A minibinder for a DUF4375 domain-containing protein

The target, a DUF4375 domain-containing protein from Lactobacillales: MEELTGYNLPDGDYWVKKVQQDENGTLIVLESKKFLVTILFGGFVYALLCSDESGLQKRNHQWLDKFAGVSLIDEAFFKLSNSEFIDFIKDQTFGFYEDFDFKHFVAWTEDNIIEVIAHYEPEIEIQEKKLK

The starting binder, 78 residues long: NNKNYTIEERKEILREFAKLVYERMLNYPGKYKASKLYMKLIRKAFSILYSPDFDKYLKQLYEDLKKTDKEVEELMSQ

Predicted starting complex, target first:
């Protein structure tokens, strides 16, 4: 059974400003009217999936129904302790990763859904944009 | 006479090796270069699963783990 943990980002409508993978890791930058959120996976990631939000509608509705007690509209970034994507990765790897504690991280924004499989927590930095 | 493992036995042996690598990677969760060095060992483990020289490469894999530990220690001491 999937367990969802939100990261309690400040309220707002977020969009993906940047996704970058390089020698420093995997970087996701989310932006709203008031905030800039930097999410850095500084180590190895087992998968990175970037999708248009419209391409995942069946799963989107299933998740909204399953997690109805948690407002996914207010959870722009969350993790799942189990998921079909974790199962897929483990199925591809001959049991080598059976003991790995994977988490499925999801940035669900208005335009895009960015997903990462990793075994550690990202560094998250929240900056309030200056008014005026 | 070479030791012959079934494919399922090889998977279990390499799962145990992967666990040793994972335990090391837990010491460096946000350190990409260290994690990358350890993941080279995991890729090597996948590559030997069906090899007729499995025993030989398994021994080399454990020697490579020792070398990787030293390399990571040097990397992290800078």
């Amino acid at each position: 059974m999937e367990e969802l943990t939100g990261y309690n980002l400040p309220d707002g409508d977020y969009w993906v400003k940047k996704v970058q993978q390089d020698e420093n890791g995997t970087l996701i930058v989310l932006e709203s009217k008031k905030f800039l959120v930097t999410i850095l996976f500084g180590g190895f990631v087992y998968a990175l999936l970037c999708s248009d939000e419209s391409g995942l509608q069946k799963r989107n509705h299933q998740w909204l129904d399953k997690f109805a007690g948690v407002s996914l509209i207010d959870e722009a970034f969350f993790k799942l302790s189990n998921s079909e994507f974790i199962d897929f990765i483990k199925d591809q790897t001959f049991g080598f990763y059976e003991d790995f504690d994977f988490k499925h991280f999801v940035a669900w924004t208005e335009d895009n859904i960015i997903e990462v499989i990793a075994h550690y927590e990202p560094e998250i930095e929240i900056q309030e944009k200056k008014l005026k | 006479n070479n030791k012959n493992y079934t494919i399922e036995e090889r998977k279990e042996i390499l799962r145990e090796f992967a666990k040793l690598v994972y335990e090391r990677m837990l010491n460096y969760p946000g350190k990409y270069k260290a994690s990358k060095l350890y993941m080279k060992l995991i890729r090597k483990a996948f590559s030997i699963l069906y090899s007729p020289d499995f025993d030989k490469y398994l021994k080399q894999l454990y020697e490579d783990l020792k070398k990787t530990d030293k390399e990571v220690e040097e990397l992290m001491s800078q």

The site consists mostly of target loops. One stretch, Thr93 to Asp101, mixes aromatic side chains (Phe94, Phe96, Tyr97, Phe100) with acidic ones. Another patch includes Glu23, Gly42, Gly43, Phe44, His119, Tyr120 and the strand residue Tyr46. The binder meets both with its first two helices and their connecting loop.

All structures and effects described here are model-based predictions, untested by experiment. Each mutant is built on, and compared with, the best design so far, called the parent sequence.

1. With binder lysine 19 to arginine and proline 29 to aspartate, the predicted interface is about as good as that of the parent sequence. Asp29 keeps the contact with target Tyr120 and adds a hydrogen bond to target His119, while Arg19 only grazes target Asp99, which the lysine lay against. The parent sequence stays.

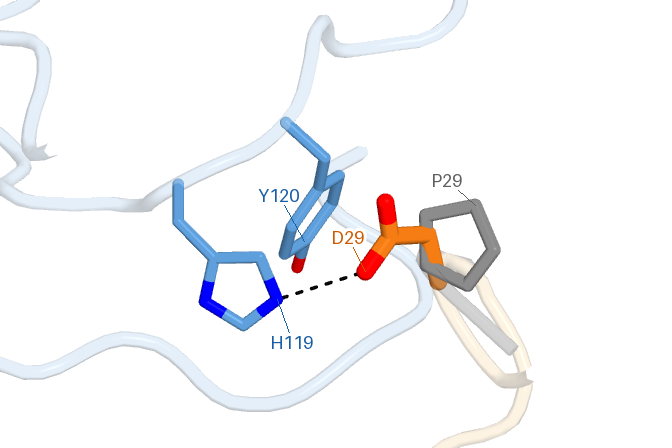
Proline 29 to aspartate near target His119 and Tyr120, with the old side chain gray, the new one orange and target residues blue. Throughout, dashed lines are the polar contacts of just the one model drawn; only those that persist from model to model count as bonds in the text.

2. The predicted effect of serine 35 to glutamate and lysine 36 to methionine on binding is positive. In helix 2, the serine simply rested against target Phe44; Glu35 also hydrogen-bonds to that residue's backbone and to target His119. Met36 reaches the same phenylalanine, where the lysine had no stable contact, and binder Gly30 gains a backbone hydrogen bond to target Gly43. A longer hydrogen-bond acceptor and a nonpolar neighbor plausibly both suit this patch. Both mutations are carried forward.

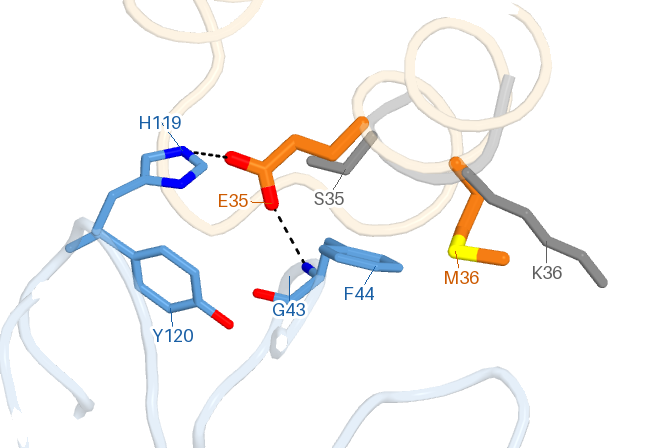
Serine 35 to glutamate and lysine 36 to methionine, with target Gly43, Phe44, His119 and Tyr120.

3. Within the binder, changing asparagine 1 to serine and methionine 76 to isoleucine leaves the predicted affinity essentially unaltered. Neither the N-terminus nor this position in helix 3 holds a contact with the target, before or after. Neither mutation is retained.

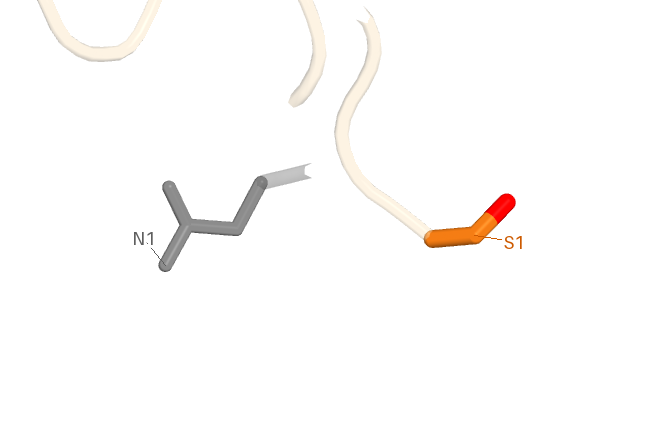
Asparagine 1 to serine, with the old binder laid onto the new pose and no target residue close enough to draw.

4. With alanine 18 to valine and leucine 49 to alanine, the modelled interface is far worse than that of the parent sequence. Val18 still meets target Phe96 and Phe100, but Ala49 loses the leucine's contact with target Phe94, as does binder Lys11. Uncovering that ring may be costly, though crowding by the branched valine could also contribute. The mutant is set aside.

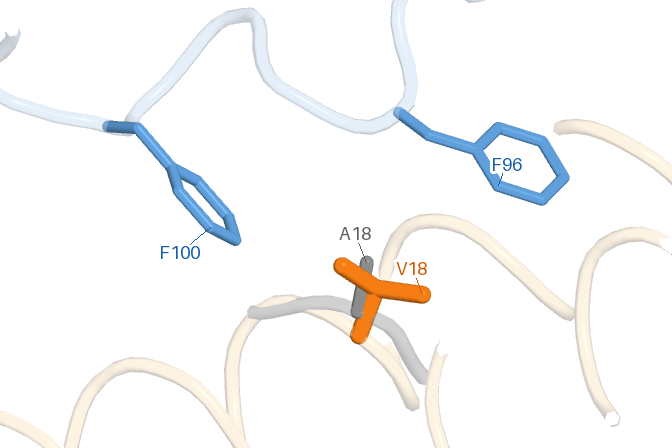
Alanine 18 to valine, with target Phe96 and Phe100.

5. The expected effect of arginine 15 to histidine and methionine 25 to phenylalanine on binding is negative. Both positions lie in helix 1. His15 keeps the arginine's neighbors but trades a hydrogen bond to the target Gly95 backbone for one to target Asp99. Phe25 meets target His119, as the methionine did. A shorter, mostly neutral side chain may suit the acidic loop less well, but the contacts do not settle the cause. The parent sequence stays.

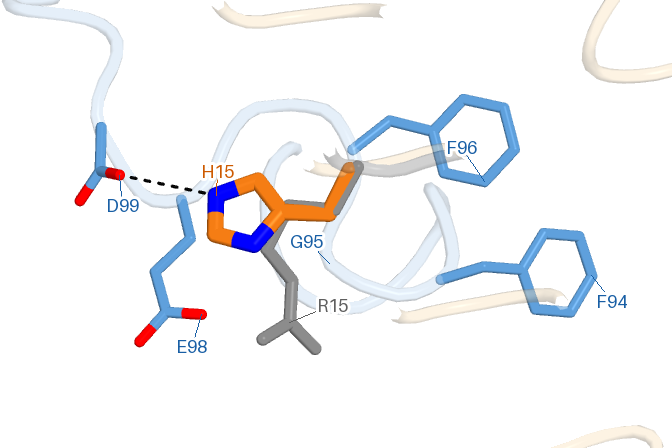
Arginine 15 to histidine, with target Phe94, Gly95, Phe96, Glu98 and Asp99.

6. Changing binder proline 29 to aspartate and tyrosine 50 to phenylalanine does not appreciably alter the predicted affinity. Asp29 again hydrogen-bonds to target His119, and Phe50 sits more fully against target Phe94 than the tyrosine did. The backbone bond from binder Gly30 to target Gly43 disappears, perhaps offsetting these gains. Neither mutation is kept.

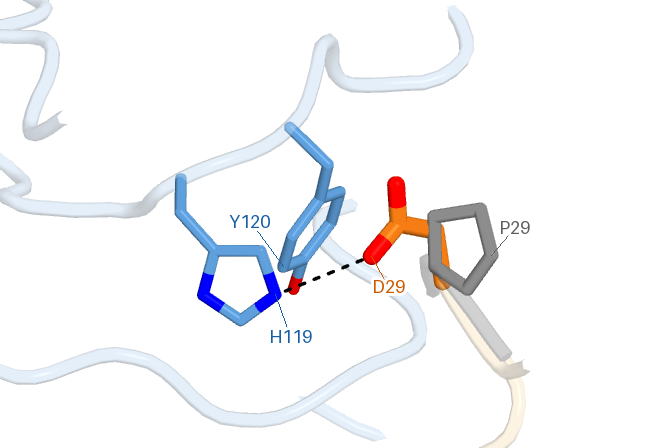
Proline 29 to aspartate, with target His119 and Tyr120.

7. With leucine 14 to glutamate and glycine 30 to valine, the computed interface roughly equals that of the parent sequence. Glu14 still lies against target Phe96, suggesting that this helix 1 position need not be hydrophobic. In the loop, Val30 exchanges the glycine's bond to target Gly43 for contact with target Tyr120. The parent sequence is unchanged.

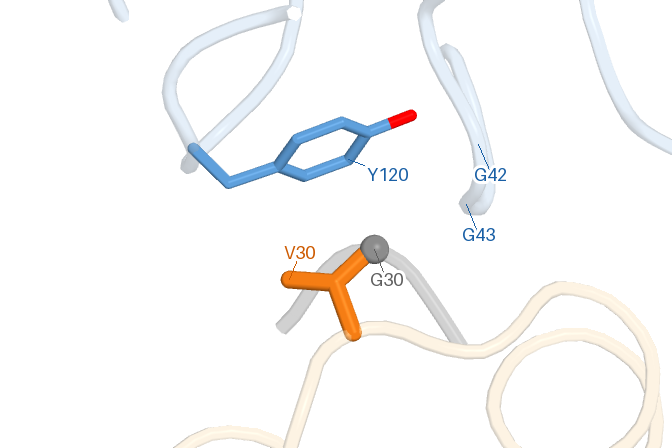
Glycine 30 to valine, with target Gly42, Gly43 and Tyr120.

8. The predicted effect of leucine 14 to asparagine and phenylalanine 46 to leucine on binding is negative. Binder Phe46, in helix 2, spans target Thr93, Phe94, Phe96 and Tyr97; the leucine reaches only Thr93 and Phe96. Asn14 preserves its contact with target Phe96, so loss of the broad ring is the likelier cause. The mutant is discarded.

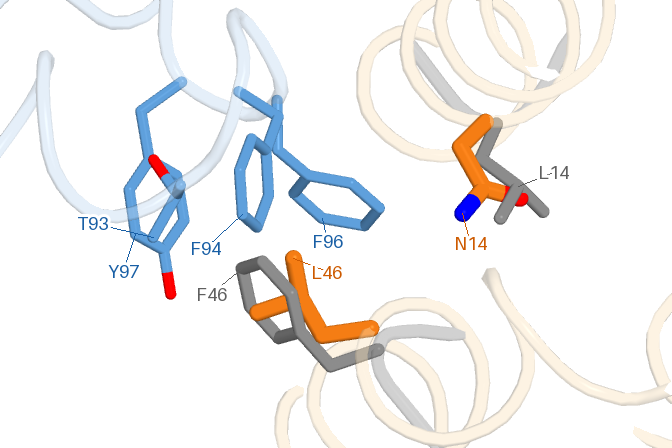
Phenylalanine 46 to leucine and leucine 14 to asparagine, with target Thr93, Phe94, Phe96 and Tyr97.

9. Changing binder leucine 14 to lysine and methionine 39 to glutamate sharply decreases the predicted affinity. The complex cannot be modelled reliably, so the new contacts are unknown. Met39 lay against target Phe44 and Tyr46, where a partly buried charge would probably be unfavorable, although Lys14 may share the blame. The parent sequence stays.

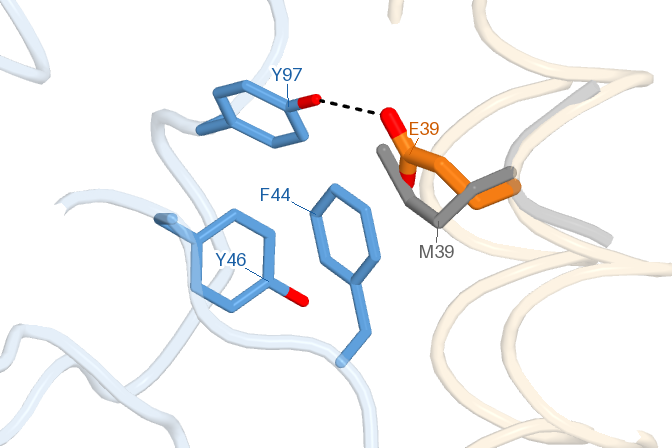
Methionine 39 to glutamate, with target Phe44, Tyr46 and Tyr97.

10. With tyrosine 22 to asparagine and methionine 39 to histidine, the modelled interface is much worse than that of the parent sequence. Binder Tyr22, in helix 1, bridged target Phe100 and His119 while hydrogen-bonding to the Asp101 backbone. Asn22 bonds to the target Asp99 backbone instead and no longer reaches His119. His39 gains a hydrogen bond to target Tyr97 but leaves Tyr46. These polar contacts apparently cannot replace the lost packing, and neither mutation is kept.

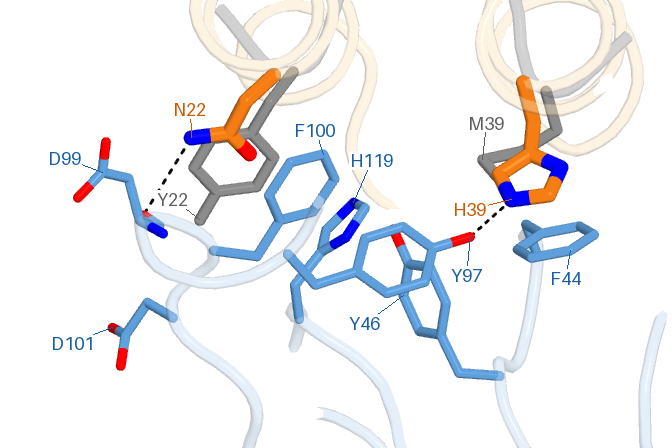
Tyrosine 22 to asparagine and methionine 39 to histidine, with target Phe44, Tyr46, Tyr97, Asp99, Phe100, Asp101 and His119.

11. The computed effect of glutamate 35 to isoleucine and arginine 43 to isoleucine on binding is strongly negative. Ile35 cannot make the glutamate's hydrogen bonds to target Phe44 and His119, and the binder's backbone bonds to target Gly42 and Gly43 also vanish. Binder Arg43 had only brushed target Phe44, so position 35 seems the more likely source. The mutant is set aside.

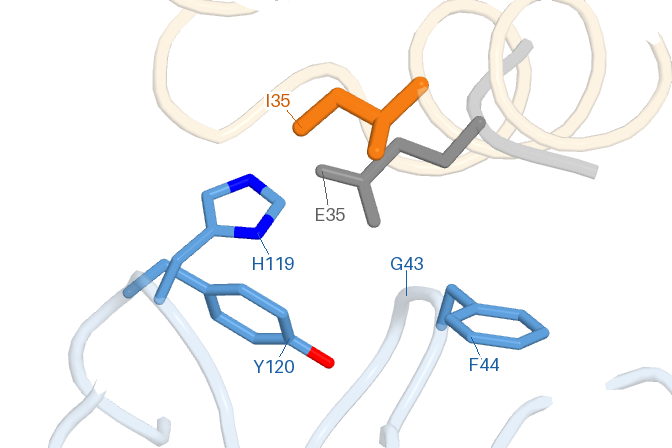
Glutamate 35 to isoleucine, with target Gly43, Phe44, His119 and Tyr120.

12. Changing binder lysine 19 to tyrosine and lysine 31 to asparagine increases the predicted affinity. Tyr19, in helix 1, lies against target Asp99, which the lysine scarcely reached, and binder Ile42 gains contact with target Phe100. Loop position 31 stays at the fringe of target Gly42 and Gly43. The ring may cover the edge of the site better, though its contribution is not isolated. This mutant becomes the parent sequence.

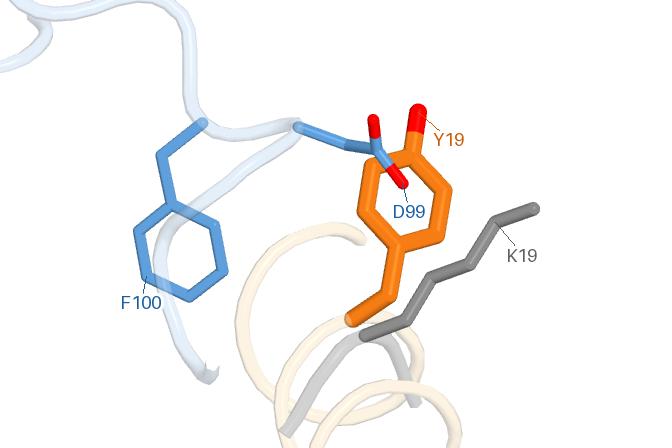
Lysine 19 to tyrosine, with target Asp99 and Phe100.

13. With tyrosine 22 to methionine and tyrosine 32 to serine, the predicted interface is far worse than that of the parent sequence. Met22 retains target Phe100 but loses His119 and the bond to Asp101. Ser32, early in helix 2, keeps the backbone bond to target Gly42 and adds one to the Glu23 backbone, but gives up the ring's packing against target Glu23 and Gly43. Lost aromatic surface plausibly matters at either position. Neither mutation is retained.

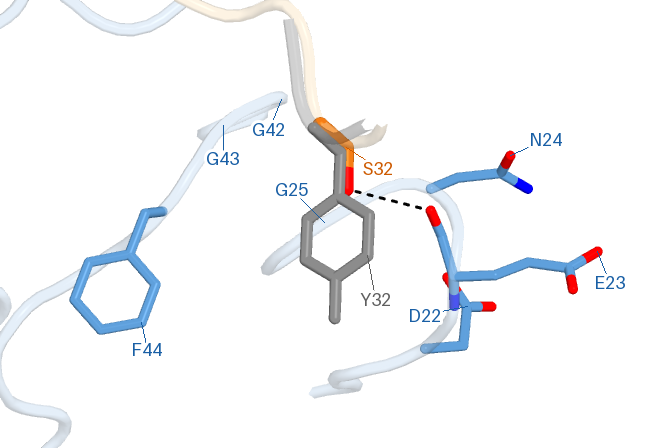
Tyrosine 32 to serine, with target Glu23, Gly42, Gly43 and Phe44.

14. The expected effect of leucine 14 to tyrosine and isoleucine 42 to methionine on binding is strongly negative. Binder Ile42, in helix 2, fitted against target Tyr97 and Phe100; the methionine shifts to Phe96. Tyr14 still touches target Phe96, while binder Arg15 loses contact with that residue and Gly95. Extra bulk or a poorer shape match could be responsible. The parent sequence stays.

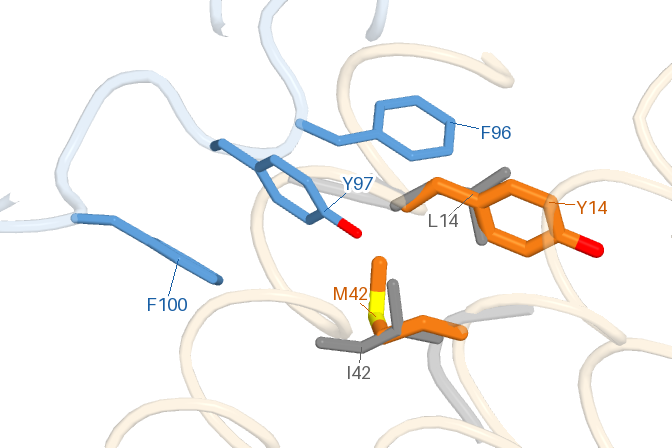
Isoleucine 42 to methionine and leucine 14 to tyrosine, with target Phe96, Tyr97 and Phe100.

15. Changing binder tyrosine 32 to isoleucine and phenylalanine 46 to valine decreases the predicted affinity. Ile32 keeps the backbone bond to target Gly42 but meets Asn24 in place of Glu23. Val46 reaches only target Phe96, and binder Ile42 loses both its aromatic partners. As with leucine, a smaller residue at binder position 46 seems unable to span the cluster. The mutant is discarded.

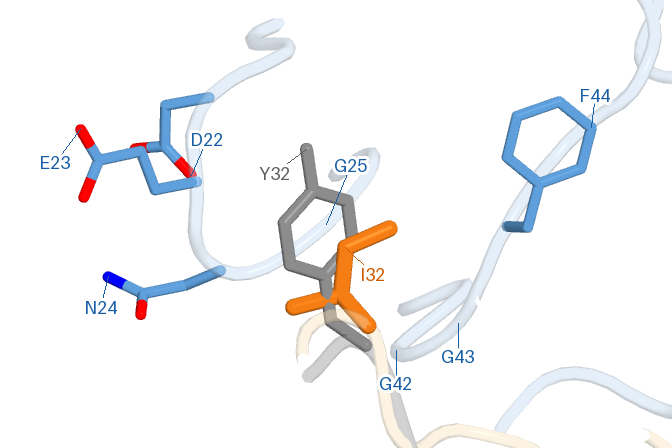
Tyrosine 32 to isoleucine, with target Glu23, Asn24, Gly42 and Gly43.

16. With leucine 14 to glycine and proline 29 to alanine, the modelled interface is better than that of the parent sequence. Gly14 all but withdraws from target Phe96, which binder Leu49 now reaches. Ala29 keeps the contact with target Tyr120, and binder Leu26 gains one with target His119. Smaller residues may let the helices settle more closely, although glycine usually destabilizes a helix and neither mutation is tested alone. Both are carried forward.

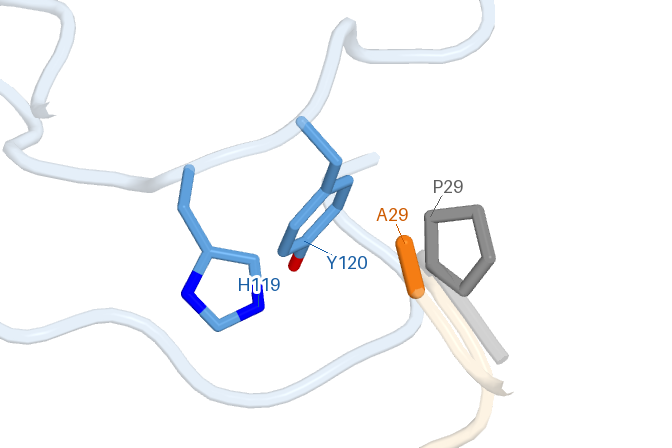
Proline 29 to alanine, with target His119 and Tyr120.

17. The predicted effect of lysine 11 to glutamate and glutamate 35 to glutamine on binding is negative. Gln35 keeps the bond to the target Phe44 backbone but loses the one to His119, as the isoleucine did, suggesting that the carboxylate matters. Glu11 still meets target Phe94, but brings a negative charge toward an acidic loop, which may also hurt. The parent sequence stays.

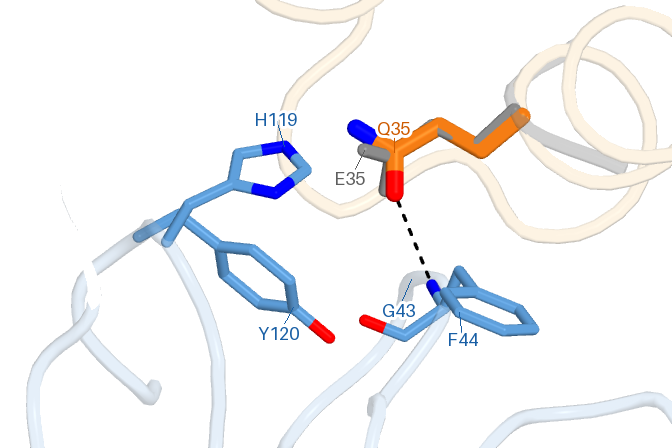
Glutamate 35 to glutamine, with target Gly43, Phe44, His119 and Tyr120.

18. Changing binder arginine 15 to tyrosine and leucine 26 to tryptophan lowers the expected affinity. Tyr15 touches more of the target loop but reduces the salt bridge with Asp99 to a hydrogen bond. Trp26 meets target His119, as the leucine did. Together with the histidine variant, this hints that positive charge is useful at position 15. Neither mutation is kept.

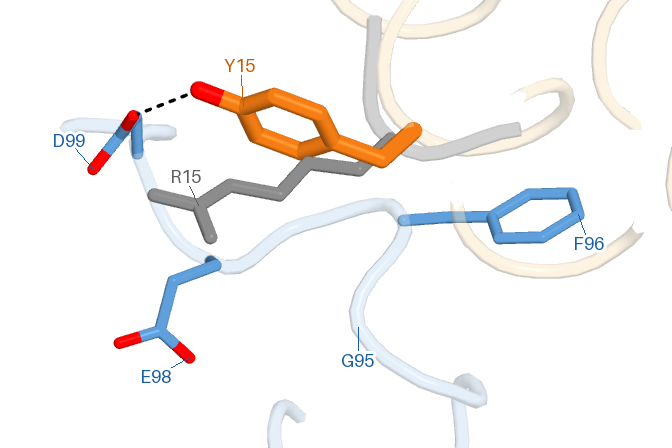
Arginine 15 to tyrosine, with target Gly95, Phe96, Glu98 and Asp99.

The best design overall is mutant 16, which carries Gly14, Tyr19, Ala29, Asn31, Glu35 and Met36. Its interface is modelled with confidence, and it is predicted to bind far better than the starting binder.

Its sequence: NNKNYTIEERKEIGREFAYLVYERMLNYAGNYKAEMLYMKLIRKAFSILYSPDFDKYLKQLYEDLKKTDKEVEELMSQ

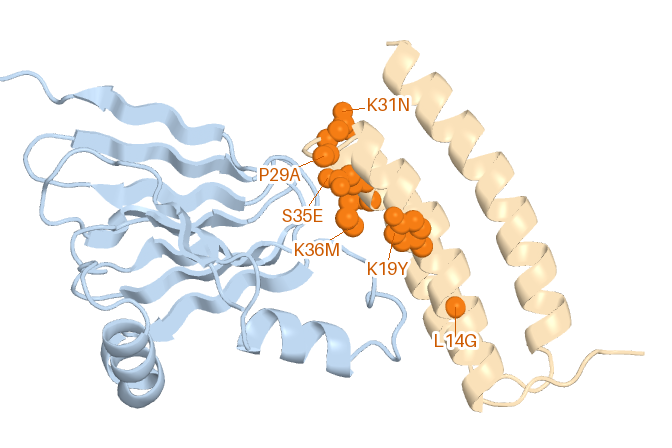
The final complex, with the target pale blue, the binder pale orange and side chains that differ from the start as orange spheres.

Because the mutations come in pairs, preferences at single positions remain inferences. Against the target's aromatic loop, the predictions favor close nonpolar packing: a broad ring at binder position 46, with Ile42, Leu49 and a small Ala18 around it. Position 14 accepts even glycine. Along that loop's acidic edge, they favor a positive Arg15 and an aromatic Tyr19, with Tyr22 bridging target Phe100 and His119.

At the other patch, they favor a carboxylate at binder position 35 to bond with target His119 and the Phe44 backbone, methionines at 36 and 39 against that phenylalanine, and Tyr32 beside the target's glycine loop. They disfavor shrinking the binder's aromatic residues at 22, 32 and 46, placing a charged or polar side chain at 39, and removing the charge at 15 or 35, even when new hydrogen bonds appear in exchange.